Reading single changes in a nanobody interface

The target is a bacterial protein known as large polyvalent protein associated domain-containing protein.

Target sequence: MDIQDTIDRITECAEAKGWSVHTSKNPKTEIWQFEFSQSTKAGQDFNFSAEMKDGDPDSLIKSVREYYEGFDPDEEAYLWIGEDGHGRNGAPYHIRDIVADMEDAESMVLDLLAALEETDFDPTEE

Starting nanobody, numbered sequentially along the chain: QVQLQESGGGLVQPGGSLRLSCAASGLDFSLLYMGWFRQAPGKEREFVAMIIGGGGRTDYADSVKGRFTISRDNGKNTVYLQMDSLKPEDTAVYYCAAVRSGFGPLRYPQSYASWGQGTQVTVSS

Predicted starting complex, target first:
Amino acid sequence: MDIQDTIDRITECAEAKGWSVHTSKNPKTEIWQFEFSQSTKAGQDFNFSAEMKDGDPDSLIKSVREYYEGFDPDEEAYLWIGEDGHGRNGAPYHIRDIVADMEDAESMVLDLLAALEETDFDPTEE
Amino acid sequence: QVQLQESGGGLVQPGGSLRLSCAASGLDFSLLYMGWFRQAPGKEREFVAMIIGGGGRTDYADSVKGRFTISRDNGKNTVYLQMDSLKPEDTAVYYCAAVRSGFGPLRYPQSYASWGQGTQVTVSS
């Protein structure tokens, strides 16, 4: 299976769930970095990175799953609010709305993970 | 829980060059967004540059674009800032920063979860 076909399938899967994908490869390794980006319902840019090793889509799925399992909406909201309590871009949001937006981001990652887990990357099933 | 340590600062004449390094310890360096910030005396910490885990996407403050280059070596868990054509205005403490995910603009210090202790860069004749 061509590695580019695998990348294209991952990209199509993510785009179907509303994500934008930027892919880059370390020229000295068999590691591809994927940056997944999507706006939350509140309009905040959200992005995270995952990696695929040796052209193996299961390694990417594992990377996304690890990010999802480590995601804590309360911790992300804390980081978003910052020390001055006004949030990024200086916009004052109610604290519960910020947490709700981080919970939306969590759901967006779960949707991506589920879609990737359902995708058949086996070349014998074309 | 990433620990960051900057090095490579020092005194240099205007027009000179320095290369800063930031060594990272902890998990999943290749998945981190990495940034450089600087703080001059009496001023707020300001964005210098950022790079994603694979190195393909970078961003620079307008004041350093064309003179500074951010790069990373994921095999050494290190991010670099090559600073060329240095000016007295570049004098500051330079900080390395890292985060696993980016909400909002990654030009803001609040977007980053982990910080180094800083390294001094002084540009004077």

All structures and effects on binding here are computed, drawn from how a predictive model judges the interface, and none is measured.

The first mutant, F103L in CDR3, is predicted to be a worse binder than the starting design. Leucine stays hydrophobic but gives up the aromatic ring. Neither version settles into a reliable position on the target, so no contact explains the difference, and the starting design is the current lead.

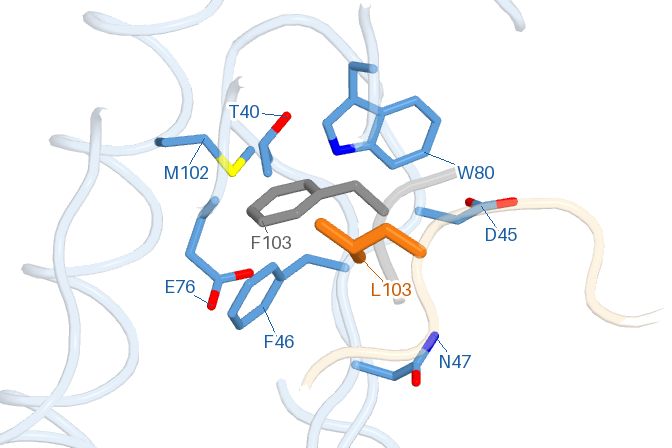
F103L near target Phe46, Glu76, Trp80 and Met102, with the old side chain in gray, the new one in orange and target residues in blue. These views use one predicted model apiece and draw its polar contacts as dashes; the text counts only contacts that most of the models share.

Y33K, in CDR1, weakens predicted binding. It trades an aromatic ring for a flexible, positively charged chain, but the placement is uncertain both before and after, so the cause is unclear.

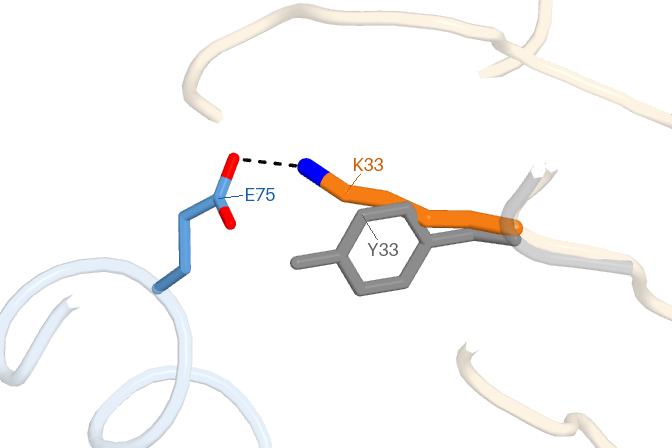
Y33K near target Glu75, with the old binder laid onto the new pose.

If S30N is applied to CDR1, binding is expected to stay about flat. Both residues are small and polar, and the binder still lacks a dependable pose. We keep the serine.

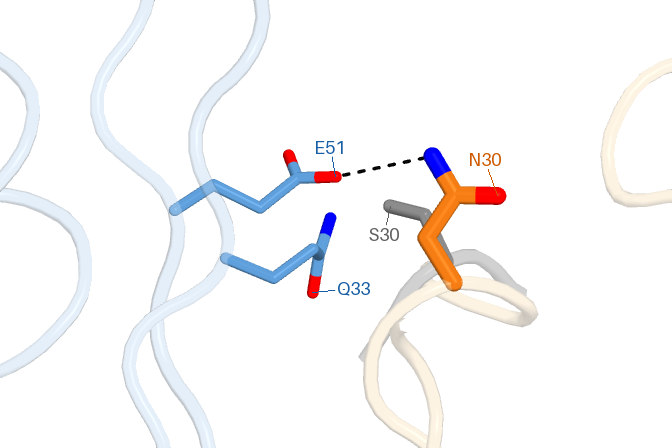
S30N near target Gln33 and Glu51.

The S101M mutant, set against the current lead, is a weaker predicted binder. A short hydroxyl side chain in CDR3 becomes a long, greasy one. Again there are no trustworthy contacts to interpret.

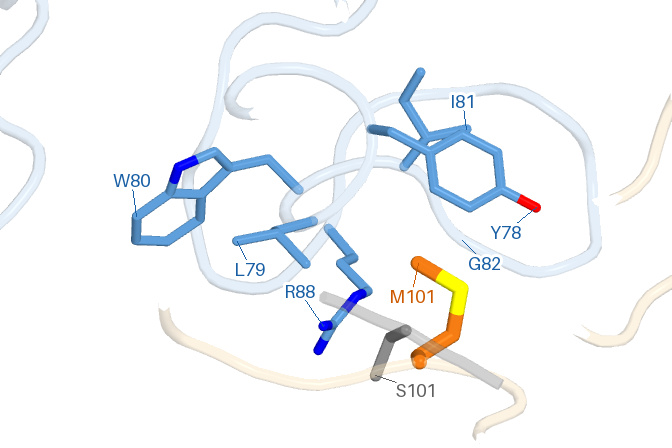
S101M near target Leu79, Trp80 and Arg88, with the old binder laid onto the new pose.

The G53A mutant outperforms the current lead in predicted binding. A credible pose now appears, with the new methyl group in CDR2 just grazing target Gln33 and Ser49. So light a touch hardly explains the gain; alanine may also help by restricting a backbone that glycine leaves flexible. This mutant becomes the current lead.

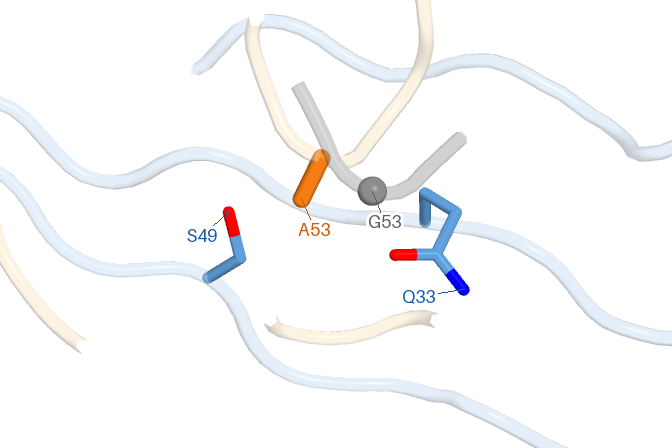
G53A beside target Gln33 and Ser49.

For L31K in CDR1, the prediction is a much worse binder. Leu31 rests against target Ser49, Ala50 and Glu51, and with lysine the binder loses its defined position. A positive charge near Glu51 might look attractive, but this spot seems to need leucine's compact nonpolar surface against the target strand.

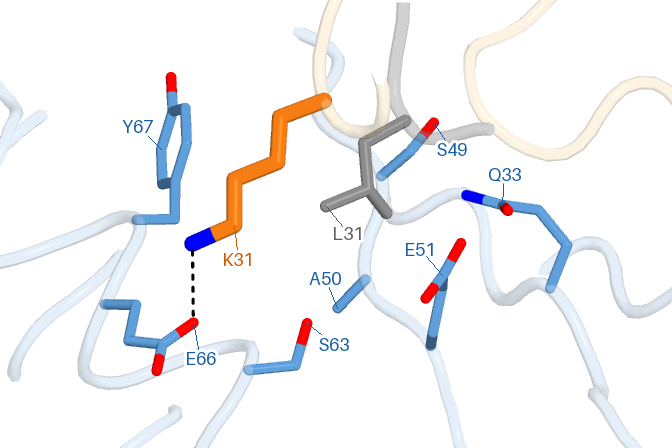
L31K beside target Ser49, Ala50 and Glu51.

G102P, in CDR3, sharply weakens predicted binding. Gly102 hydrogen-bonds through its backbone to target Asn47, including a main-chain pairing like that between β-strands. Proline has no amide hydrogen to donate and restricts the backbone angles, which probably explains why the pose becomes unreliable.

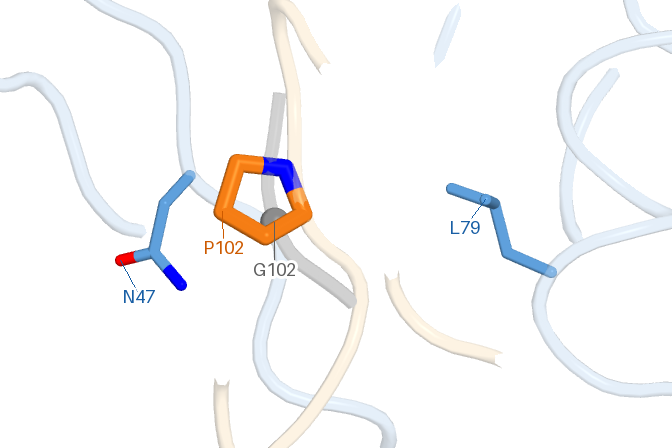
G102P near target Asn47 and Leu79.

If I52N is applied to CDR2, binding is expected to rise substantially. Ile52 merely leans on target Glu35, whereas Asn52 forms a hydrogen bond with it. The likely lesson is that a carboxylate is better met by a donor than by a hydrocarbon of similar size. The current lead now carries G53A and I52N.

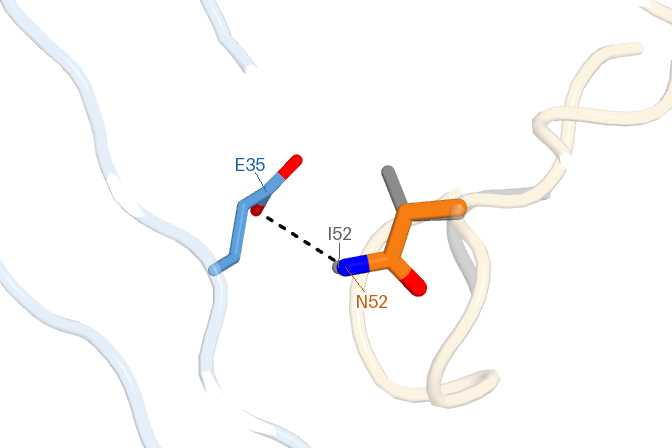
I52N beside target Glu35.

The Q110E mutant, set against the current lead, is a far weaker predicted binder. Gln110 in CDR3 lies against target Gly82 and Arg88. Glutamate keeps only the Gly82 contact and forms no salt bridge with the arginine. Its shape is nearly that of glutamine, so the cost plausibly comes from the added charge or the loss of the amide donor.

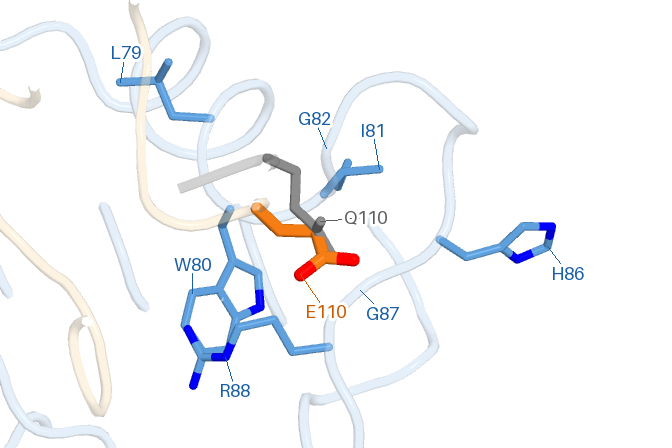
Q110E near target Gly82 and Arg88.

The Y33M mutant falls far short of the current lead in predicted binding. In this lead, Tyr33 hydrogen-bonds to target Glu35 and lies against Glu35, Asn47 and Phe48. Methionine offers neither the hydroxyl nor the flat ring, and the complex loses its clear arrangement. The tyrosine appears to be an anchor.

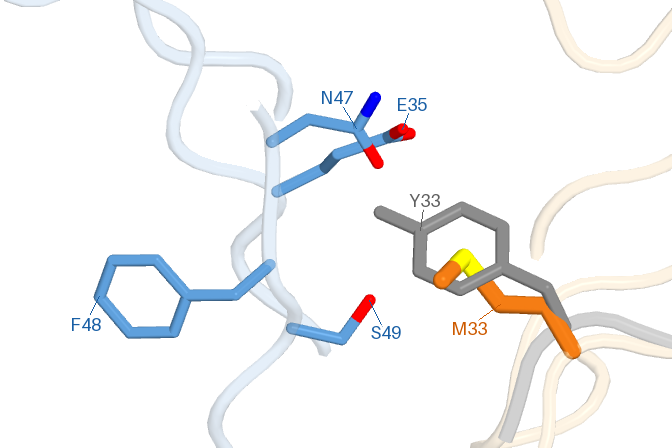
Y33M near target Glu35, Asn47 and Phe48.

S111A, in CDR3, is predicted to be a better binder. Ser111 hydrogen-bonds to target Arg88; alanine gives that up and sits against target Trp80. Elsewhere, binder Phe103 also reaches Trp80, binder Tyr108 meets target Asn89, and binder Gln110 gains a hydrogen bond to the Trp80 backbone. Giving up a hydrogen bond can apparently pay when the whole loop seats better. S111A joins the current lead.

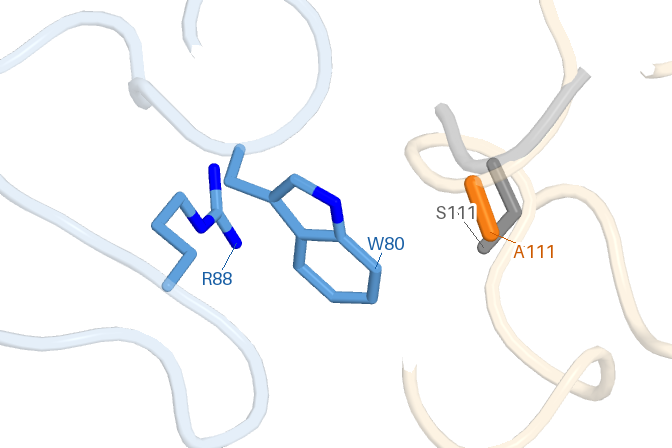
S111A beside target Trp80 and Arg88.

G104S, in CDR3, greatly weakens predicted binding. Locally it looks like a gain: serine keeps glycine's main-chain hydrogen bond with target Asp45, adds contact with that residue and hydrogen-bonds to target Asn47. Binder Tyr33 also gains a bond to target Ser49. However, binder Phe103 loses target Phe71 and Glu76, and binder Gln110 loses its bond to the Trp80 backbone. Making room for a side chain seems to shift the loop away from more valuable contacts.

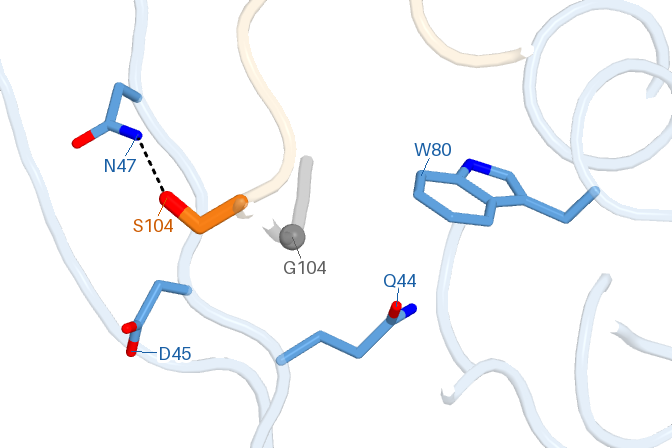
G104S near target Asp45, Asn47 and Trp80.

If A111V is applied, binding is expected to drop steeply. Valine still touches target Trp80, and binder Ser101 picks up target Phe48. But binder Gln110 loses both its packing and its hydrogen bond with Trp80, and binder Gly102 loses a backbone bond to target Asn47. With serine also behind alanine, position 111 seems to want a side chain that is both nonpolar and very small.

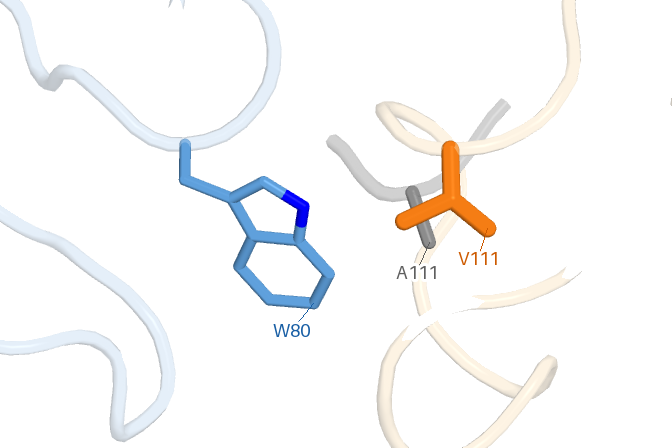
A111V beside target Trp80.

The A53S mutant, set against the current lead, is a much weaker predicted binder. The added hydroxyl turns a faint contact into a hydrogen bond with target Ser49, yet binder Gly102 loses a backbone bond to target Asn47. A new bond in CDR2 may thus pull the binder slightly out of its preferred alignment at CDR3.

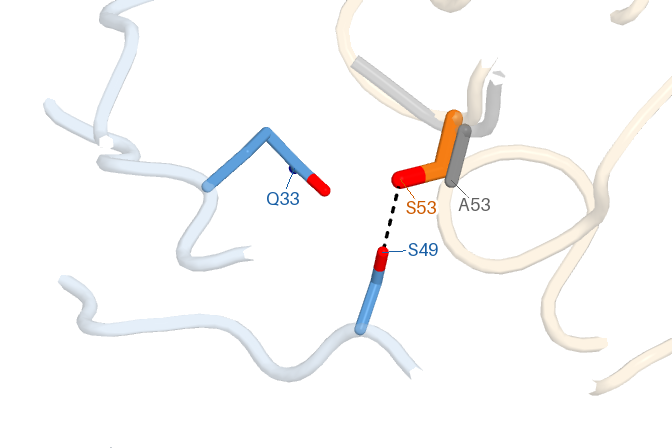
A53S beside target Gln33 and Ser49.

The A113G mutant underperforms the current lead in predicted binding. Ala113 in CDR3 touches target Leu79, while glycine makes no lasting contact. Although binder Ser101 gains target Phe48, binder Gln110 loses its contact with target Arg88 and its bond to the Trp80 backbone. The methyl group probably helps steady this end of the loop.

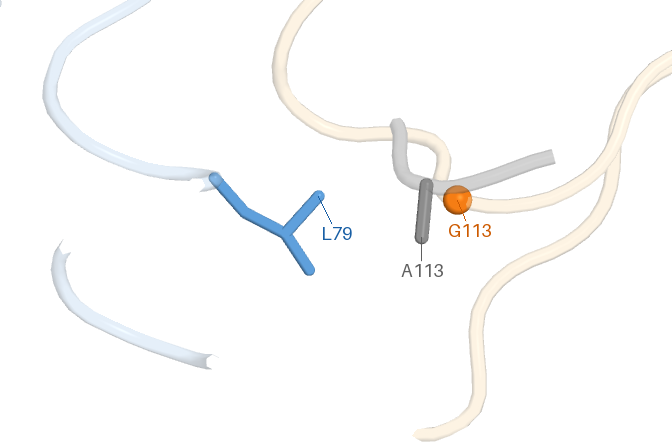
A113G beside target Leu79.

For F103I, the prediction is a better binder. Phe103 contacts target Phe46, Phe71, Glu76, Trp80, Met102 and Ala105, and isoleucine retains only Phe46, Phe71 and Met102. The shorter contact list does not itself explain the gain, though a β-branched side chain may fit this hydrophobic patch with less strain. Leucine fared worse here, but in a design without a settled pose, so we cannot compare the two directly or conclude that smaller is better. F103I enters the current lead.

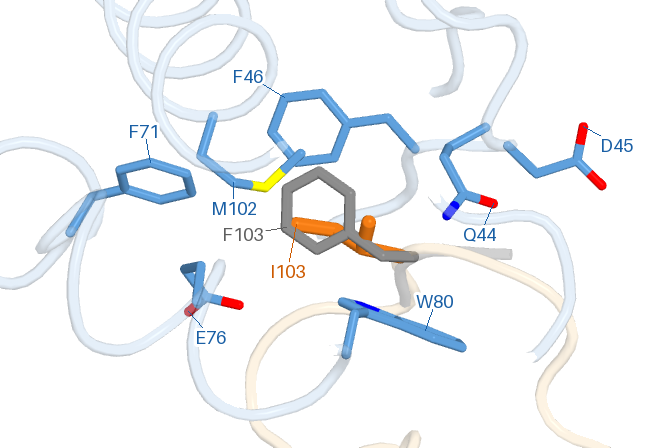
F103I among target Phe46, Phe71, Trp80 and Met102.

Y33H severely weakens predicted binding. Tyrosine's hydrogen bond to target Glu35 and its contacts with Asn47 and Phe48 give way to an uncertain pose. Histidine is aromatic and can donate a hydrogen bond, but it is shorter. Since lysine and methionine also fare worse, the position likely needs tyrosine's particular combination of ring and reach.

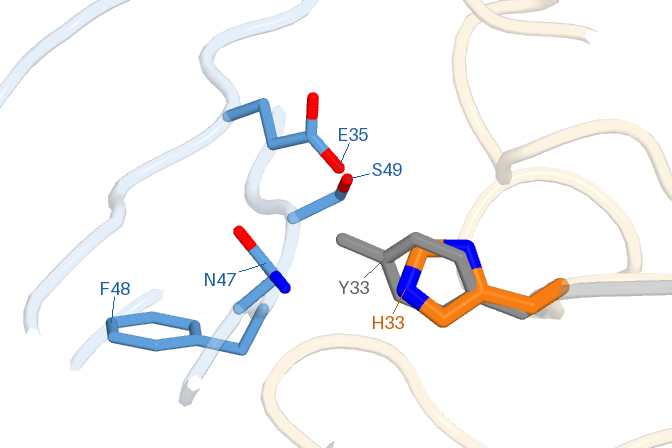
Y33H near target Glu35, Asn47 and Phe48, with the mutant laid onto the earlier design's pose.

The best design overall carries I52N, G53A, F103I and S111A. It has a confidently modelled interface and is predicted to bind far better than the start.

Final sequence: QVQLQESGGGLVQPGGSLRLSCAASGLDFSLLYMGWFRQAPGKEREFVAMINAGGGRTDYADSVKGRFTISRDNGKNTVYLQMDSLKPEDTAVYYCAAVRSGIGPLRYPQAYASWGQGTQVTVSS

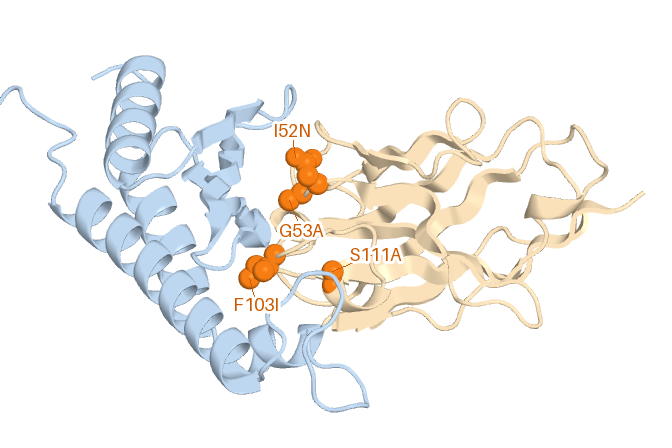
The final complex, with the target in pale blue, the binder in pale orange and the changed side chains as orange spheres.

On this target, the predictions favor polar partners for Glu35, supplied by hydrogen bonds from binder Tyr33 and Asn52 and a salt bridge from binder Arg57. Along the target strand from Asp45 to Glu51, they favor glycines at binder positions 102 and 104 for backbone pairing, leucine at 31 and alanine at 53. The patch formed by target Phe46, Phe71 and Met102 takes a hydrophobic side chain at binder position 103, with isoleucine preferred to phenylalanine. Binder Arg100 and Ser101 add contacts with target Tyr67.

Around target Leu79 and Trp80, the predictions favor alanines at binder positions 111 and 113 and a neutral glutamine at 110, which in the final design hydrogen-bonds to the backbone of target Leu79 and Ile81 and to Asn89. They disfavor replacing binder Tyr33, placing charges at 31 or 110, putting proline at 102 and adding bulk at 111. They also warn against serine at 53 or 104, where a new local hydrogen bond comes with lost contacts in CDR3.